Mutations in an antibody Fv modelled against a Butyrivibrio DUF2087 protein

The target is a DUF2087 domain-containing protein from an unclassified Butyrivibrio.

Target sequence: MYSLHPEIFNTKILDIIQEESDESALQKKRDNQYRQKVLDAFFEYGRLKSIPTQKKKERIILEEIAKAFEMGRIYPEREVNLIIADFHDDFCTLRRDLIGERIMARDASGYWLIPPVQK

Starting Fv, numbered sequentially along each chain: VH: QVQLQQSGAEVKKPGESLKISCKGSGYNFTYSYIGWVRQMPGKGLEWMGIILVAESETRYSPSFQGQVTISADKSISTAYMQWSSLKASDTAMYYCARADRLGGGPDRLSGQILLPIWGQGTMVTVSS VL: DIQMTQSPSTLSASVGDRVTITCRASQSIGNWLAWYQQKPGKAPKLLIYQATRLGSGVPSRFSGSESGTEFTLTISSLQPDDFATYYCQQFKPLPLTFGQGTKLEIK

Predicted structure:
Amino acid sequence: MYSLHPEIFNTKILDIIQEESDESALQKKRDNQYRQKVLDAFFEYGRLKSIPTQKKKERIILEEIAKAFEMGRIYPEREVNLIIADFHDDFCTLRRDLIGERIMARDASGYWLIPPVQK
Amino acid sequence: QVQLQQSGAEVKKPGESLKISCKGSGYNFTYSYIGWVRQMPGKGLEWMGIILVAESETRYSPSFQGQVTISADKSISTAYMQWSSLKASDTAMYYCARADRLGGGPDRLSGQILLPIWGQGTMVTVSS
Amino acid sequence: DIQMTQSPSTLSASVGDRVTITCRASQSIGNWLAWYQQKPGKAPKLLIYQATRLGSGVPSRFSGSESGTEFTLTISSLQPDDFATYYCQQFKPLPLTFGQGTKLEIK
Repeated sequence: MYSLHPEIFNTKILDIIQEESDESALQKKRDNQYRQKVLDAFFEYGRLKSIPTQKKKERIILEEIAKAFEMGRIYPEREVNLIIADFHDDFCTLRRDLIGERIMARDASGYWLIPPVQK
Repeated sequence: QVQLQQSGAEVKKPGESLKISCKGSGYNFTYSYIGWVRQMPGKGLEWMGIILVAESETRYSPSFQGQVTISADKSISTAYMQWSSLKASDTAMYYCARADRLGGGPDRLSGQILLPIWGQGTMVTVSS
Repeated sequence: DIQMTQSPSTLSASVGDRVTITCRASQSIGNWLAWYQQKPGKAPKLLIYQATRLGSGVPSRFSGSESGTEFTLTISSLQPDDFATYYCQQFKPLPLTFGQGTKLEIK
């Protein structure tokens, strides 16, 4: 006759959860290091030296620019242009790419940040 | 190449008016900031004020509020500083600088404004 | 208004020396601090921004550090081109304010 010990199952589950948490923390560290490397390469004096041609690098730049906007606020295009112009003269390209990457949205009322998806 | 070209040296008498200029090139002047800095002979640097060109919005140092007028003409990429009545104590070097706003935030003229690129300066001498 | 107090006012040094210039803010400014170099008859040139970051084309012998409201500019090995006046400037709130300057002279 076999008996099950719930403590053994709980211990193994906790070990697995702890191992996944450690690997997740290491991956976040590598991602943050890559992000910082991209920012260091493309920004000078808080301004963008050039718009990256690689989509992954441009996404990082666009996310950094997006920090200048307030969540929950609707912006007229003129104000969006002024905010983006603090980063680079080609604010038209960056504005379109913020929409295209779905970091921002727009309609007839203006522009706004898309909330990040949280589950 | 970003450049700021300032108008030439001025020799004036007390009570005269003056308008000096700062012309920007090599960048989007309209969507930029121009700051002004005074340096009296043998003295340090003093921030006078700033303009956000696109909005014609200005902020002045309390020490200069009401004593000078900062303006811009975006059609010719030029910022100006004006005195209605010069004093001998206005004798100084006057620099314009392209100001860059760093970091985000809701108020574009509240601070975090760096002066990375400067014009060559305009020497103003006011004497009888 | 935030006052910036710079020391020393004058510093004499020789080529090859390590020098340190200090700037203290009257209240917290985070890392919103810049250093400028100015030679006679010339406009200031940005050296350091955000307390520690080198400006474009600035030699690596220049470095900046911060501790609370105290900021330092260090030149690790002086070159002849480094004899000039140095200014710190806070740029956190308006009005922007400068230190009074440090004149670095050849000994």

Every structure and outcome described here is computed, and none rests on a binding measurement.

Step 1. Heavy-chain Leu52His and Ala54Val, made together in CDR-H2, give a better predicted binder than the starting design. His52, like the leucine before it, only grazes the target's helical Leu82. Val54 keeps the alanine's light contact with Leu82 and also brushes target Arg78, while heavy-chain Tyr31 stops packing against target Asn81. The larger valine may fill the edge of the interface more fully, but such faint contacts explain little, and neither mutation can be credited alone. Both are retained in the parent, the best design so far, on which the next step builds.

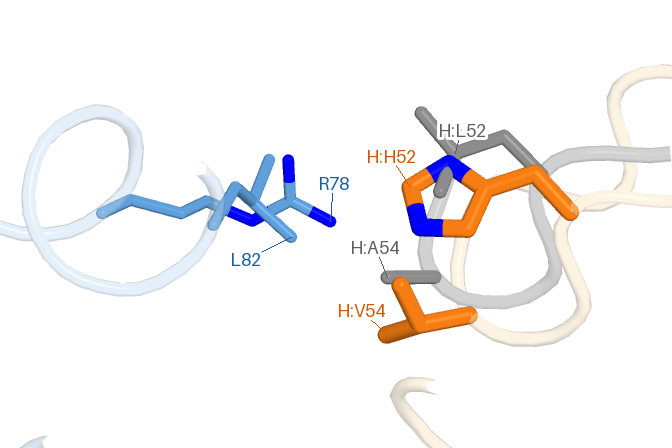
Heavy-chain Leu52His and Ala54Val beside target Arg78 and Leu82, with old side chains in gray, new ones in orange and target residues in blue. In every panel, a dashed line is a polar contact in that particular model; the discussion ignores those that don't recur across predictions.

Step 2. Heavy-chain Gly104Arg, in CDR-H3, is computed to be favorable. The glycine makes only glancing contact with target Ala68, Asp86 and Phe87. Arginine packs against Phe87 and hydrogen-bonds to the backbone of Gly46, although light-chain Ser56 loses a hydrogen bond to target Glu44. The gain plausibly comes from a side chain long enough to lie against a helical aromatic residue while offering a polar tip to a target loop. Arg104 joins the parent.

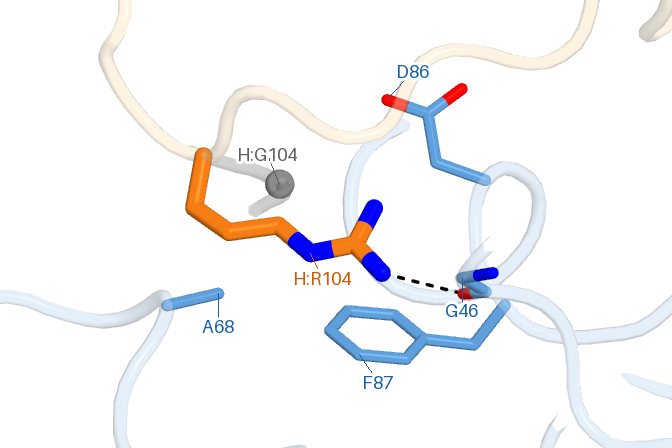
Heavy-chain Gly104Arg with target Gly46, Ala68, Asp86 and Phe87.

Step 3. With heavy-chain Tyr33Ser, in CDR-H1, predicted binding is much weaker. The tyrosine packs against target Asp86 and hydrogen-bonds to it, whereas serine has no steady contact with the target. Heavy-chain Arg108 shifts its salt bridge from target Glu79 to Asp86, light-chain Arg53 pairs with target Asp40, and light-chain Ser56 regains its bond to Glu44, yet these do not compensate. A hydroxyl evidently needs the reach and packing surface of the ring to be useful here. The parent keeps Tyr33.

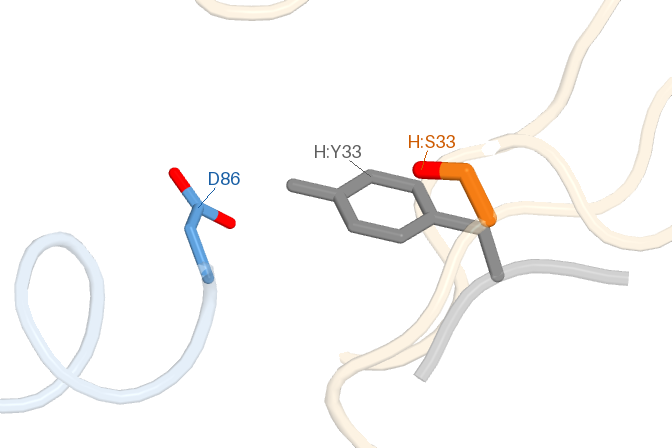
Heavy-chain Tyr33Ser with target Asp86.

Step 4. Heavy-chain Leu102Tyr, in CDR-H3, yields a poorer predicted binder. Leucine packs against Tyr45 and Gly46 in the target loop, and tyrosine preserves that packing while adding hydrogen bonds to the backbone of both residues. The contacts therefore do not explain the loss. One possibility is that the new bonds fail to repay the cost of accommodating a bulkier ring and removing water from its hydroxyl. Leu102 stays.

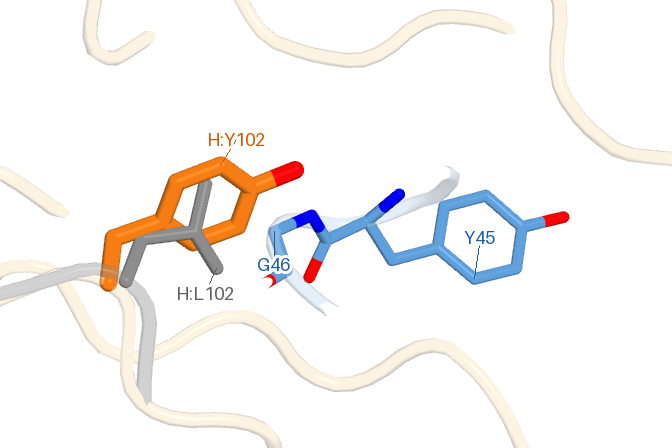
Heavy-chain Leu102Tyr with target Tyr45 and Gly46.

Step 5. The heavy-chain pair Glu55Ile, in CDR-H2, and Arg101Ile, in CDR-H3, is computed to be strongly unfavorable. Glu55 gives up its salt bridge to target Arg78, and the isoleucine packs against Leu82 instead. Arg101 both packs against target Asp86 and forms a salt bridge with it, but Ile101 makes no lasting contact. Heavy-chain Arg108 leaves Leu82 and pairs with Asp86, heavy-chain Asp100 packs against target Tyr45, and light-chain Arg53 pairs with target Asp40. Exchanging charged partners for hydrocarbon probably underlies the loss, though this step cannot divide it between the mutations. Neither is kept.

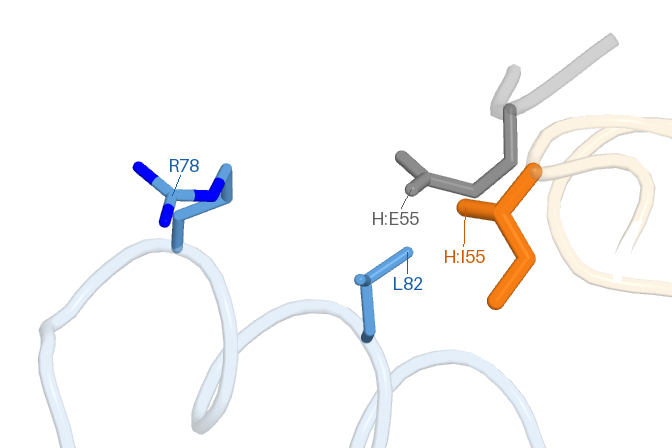
Heavy-chain Glu55Ile with target Arg78 and Leu82.

Step 6. Predicted binding is weaker after heavy-chain Arg108Leu, in CDR-H3. Arginine serves both sides of a mixed helical surface, forming a salt bridge with target Glu79 and packing against Leu82. The shorter, uncharged leucine does neither and merely skims Asp86. Heavy-chain Glu55 picks up packing against Leu82, but the position appears to need arginine's length and charge, and the parent retains it.

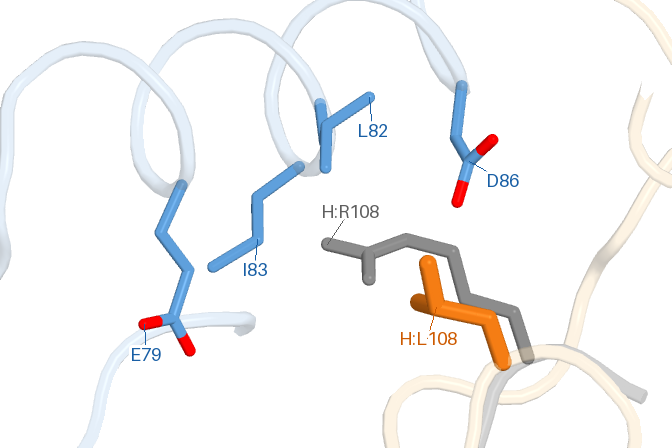
Heavy-chain Arg108Leu with target Glu79, Leu82, Ile83 and Asp86.

Step 7. Heavy-chain Arg104Met makes the design a poorer predicted binder. Methionine packs against target Lys67 and Ala68, giving up the arginine's hydrogen bond to the Gly46 backbone and its packing against Phe87. Since methionine is also long and flexible but has no side-chain hydrogen-bond donor, the benefit seen in step 2 probably depends on the guanidinium group as well as on size. Arg104 remains.

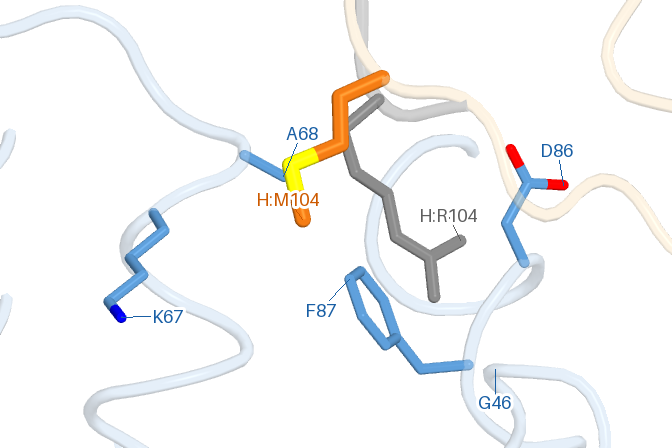
Heavy-chain Arg104Met with target Gly46, Lys67, Ala68, Asp86 and Phe87.

Step 8. Heavy-chain Asp100Asn, in CDR-H3, results in stronger predicted binding. Both residues pack against target Arg47, but asparagine also hydrogen-bonds to the backbone of Tyr45. Heavy-chain Arg98 now packs against Arg47, and light-chain Arg53 gains hydrogen bonds to the backbone of target Asp40 and Phe43. Removing an acid beside an arginine might seem costly, but the aspartate forms no salt bridge there. An amide of similar size can donate a hydrogen bond, which a carboxylate cannot, and this likely suits the loop backbone. Asn100 is carried forward.

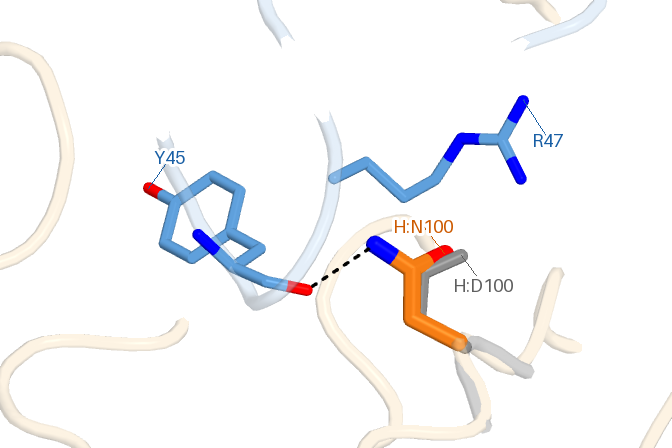
Heavy-chain Asp100Asn with target Tyr45 and Arg47.

Step 9. Combining the heavy-chain reversion Asn100Asp with Leu114Phe, also in CDR-H3, is computed to be unfavorable. Asp100 packs against target Tyr45 and Arg47 but lacks the backbone hydrogen bond, while Phe114 packs against Tyr45 as the leucine does. Heavy-chain Arg98 loses its packing against Arg47, heavy-chain Leu102 its packing against target Gly46, and light-chain Arg53 its bond to target Asp40. Given step 8, the reversion could account for the decline, leaving the effect of phenylalanine unresolved. The parent keeps Asn100 and Leu114.

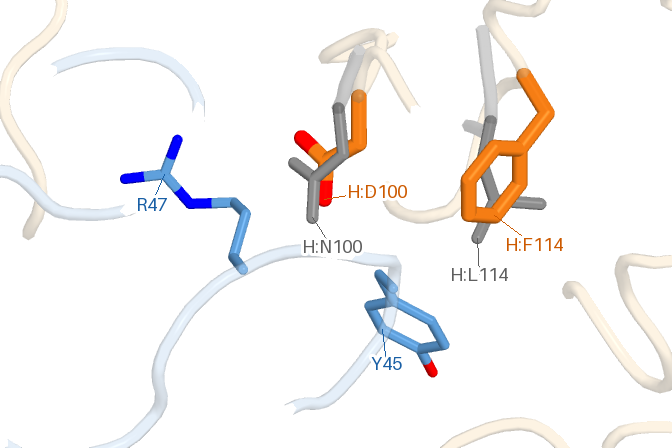
Heavy-chain Asn100Asp and Leu114Phe with target Tyr45 and Arg47.

Step 10. Light-chain Ser56Tyr, in CDR-L2, leaves predicted binding about the same. The hydrogen bond from this residue's backbone to target Tyr45 survives, as it needs no particular side chain. Packing moves from Tyr45 to Glu44, and light-chain Arg53 loses its bonds to the backbone of target Asp40 and Phe43. Gains and losses may roughly cancel, and the mutation is not adopted.

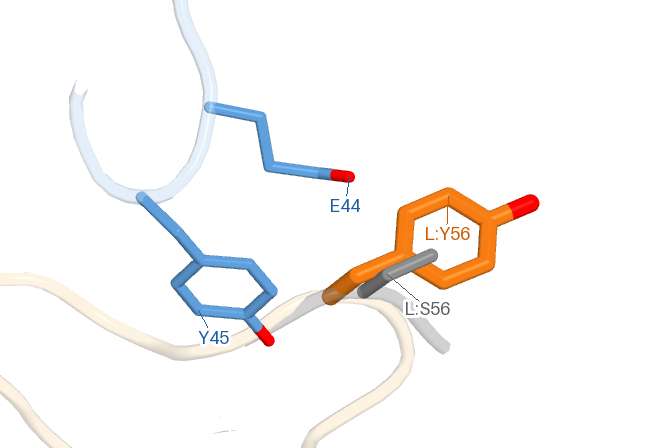
Light-chain Ser56Tyr with target Glu44 and Tyr45.

Step 11. Heavy-chain Glu55Arg is computed to be essentially neutral. The salt bridge to target Arg78 disappears, and the new arginine packs against Leu82. Tolerance of a full charge reversal suggests that the bridge contributes little, or that the packing replaces it. The parent retains Glu55.

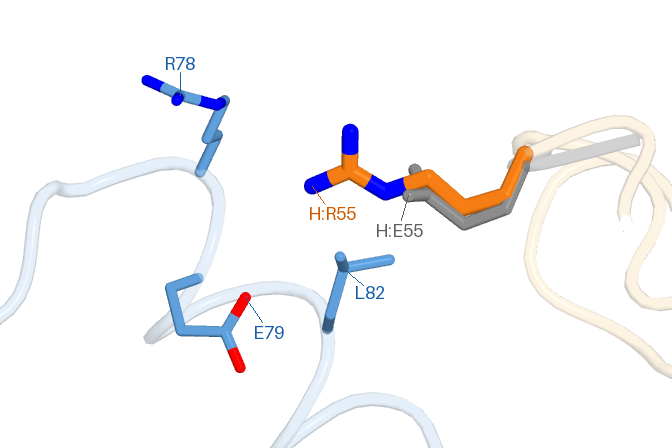
Heavy-chain Glu55Arg with target Arg78, Glu79 and Leu82.

Step 12. Heavy-chain Glu55Gly gives neither a better nor a poorer predicted binder. Glycine loses the salt bridge to target Arg78 and supplies no steady contact in its place, so the bridge itself appears dispensable. This points to Arg101Ile as the likelier cause of the large loss in step 5, although neither isoleucine is tested alone. The parent is unchanged.

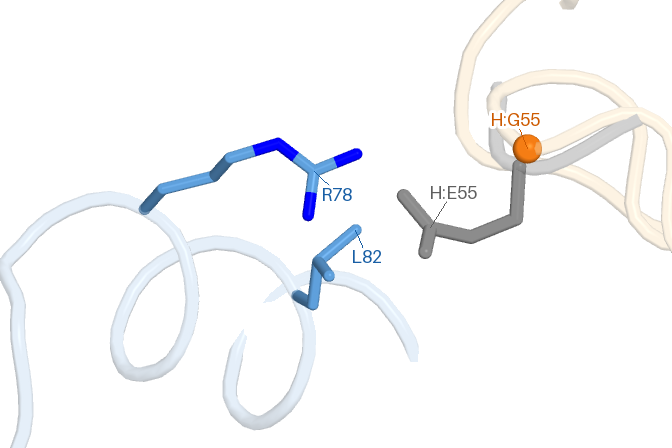
Heavy-chain Glu55Gly with target Arg78 and Leu82.

Step 13. With light-chain Ser56Phe, predicted binding shows no clear change. Phenylalanine behaves like the tyrosine of step 10, keeping the backbone hydrogen bond to target Tyr45 and packing against Glu44 in place of Tyr45. Light-chain Arg53 again loses its bonds to target Asp40 and Phe43. A ring seems to offer no net advantage here, with or without a hydroxyl, and Ser56 stays.

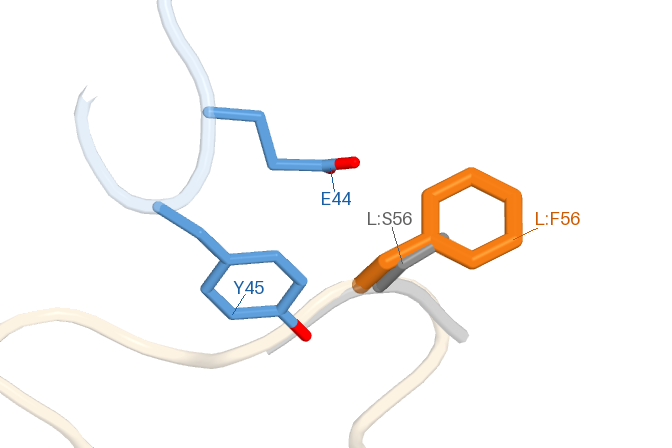
Light-chain Ser56Phe with target Glu44 and Tyr45.

Step 14. Heavy-chain Pro106Gly, in CDR-H3, has little computed effect. Neither residue holds a steady contact with the target. Glycine allows far more backbone freedom, so the result suggests that the modelled interface does not rely on proline's rigidity at this point in the loop. The mutation is not carried forward.

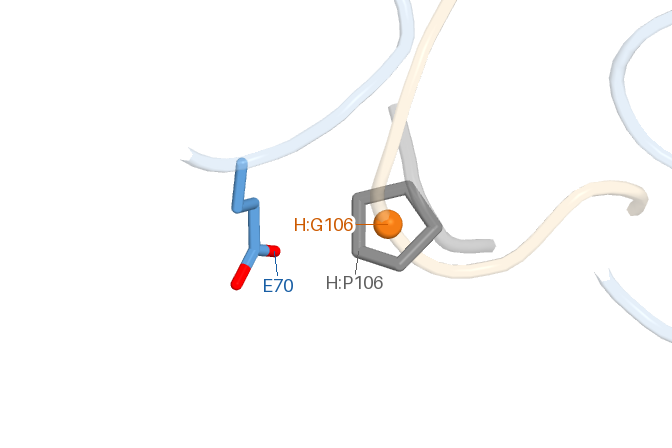
Heavy-chain Pro106Gly with target Glu70.

Step 15. Heavy-chain Tyr31Arg, in CDR-H1, together with Leu114Gly, in CDR-H3, produces a far poorer predicted binder. In the parent, Tyr31 packs against a nonpolar helical patch formed by target Leu82, Ala85 and Phe91, while Leu114 packs against target Tyr45. The variant cannot be placed reliably on the target, so its contacts are unknown. Putting a charge at one hydrophobic site while stripping the side chain from another is a plausible cause, but their separate effects cannot be judged. Both mutations are discarded.

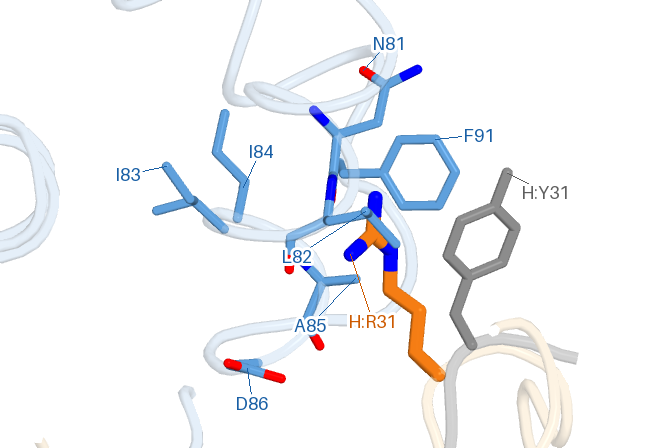
Heavy-chain Tyr31Arg, with the variant laid onto the parent's pose, beside target Asn81, Leu82, Ile83, Ile84, Ala85, Asp86 and Phe91.

The best design overall is the one reached in step 8, carrying heavy-chain Leu52His, Ala54Val, Asp100Asn and Gly104Arg. It is a much better predicted binder than the starting Fv, and its interface is modelled with confidence.

Final sequence: VH: QVQLQQSGAEVKKPGESLKISCKGSGYNFTYSYIGWVRQMPGKGLEWMGIIHVVESETRYSPSFQGQVTISADKSISTAYMQWSSLKASDTAMYYCARANRLGRGPDRLSGQILLPIWGQGTMVTVSS VL: DIQMTQSPSTLSASVGDRVTITCRASQSIGNWLAWYQQKPGKAPKLLIYQATRLGSGVPSRFSGSESGTEFTLTISSLQPDDFATYYCQQFKPLPLTFGQGTKLEIK

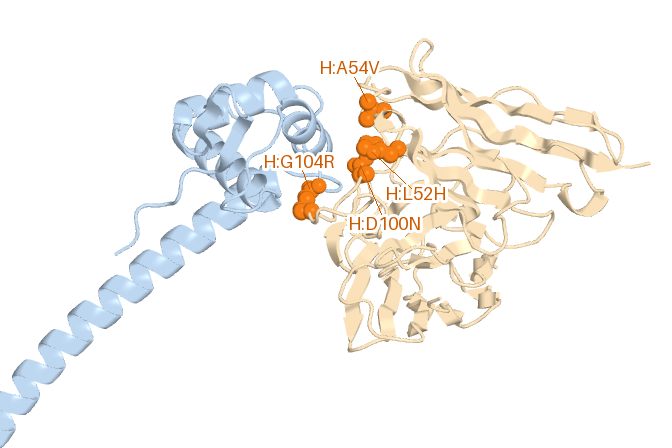
The whole final complex, with the target in pale blue, the binder in pale orange and the side chains that differ from the start as orange spheres.

On the target's helical surface, the predictions favor long side chains that combine packing with a polar partner for the acids: heavy-chain Tyr33 and probably Arg101 at Asp86, and heavy-chain Arg108 across Glu79 and Leu82. At the target loop from Tyr45 to Arg47, they favor hydrogen-bond donors for the backbone, namely a neutral amide at heavy-chain position 100 and an arginine at 104 that also rests against target Phe87. Nonpolar packing completes the modelled interface, with heavy-chain Tyr31 on target Leu82, Ala85 and Phe91, and with heavy-chain Leu102, Leu114 and Pro116 and light-chain Leu46 and Tyr49 around target Tyr45, although most of these are not tested singly. Heavy-chain positions 55 and 106 and light-chain position 56 tolerate the single mutations tried, without gain. The predictions disfavor shortening heavy-chain Tyr33, replacing heavy-chain Arg104 or Arg108 with nonpolar residues, returning an acid to heavy-chain position 100, enlarging heavy-chain Leu102 to tyrosine, and giving up heavy-chain Tyr31 and Leu114 together.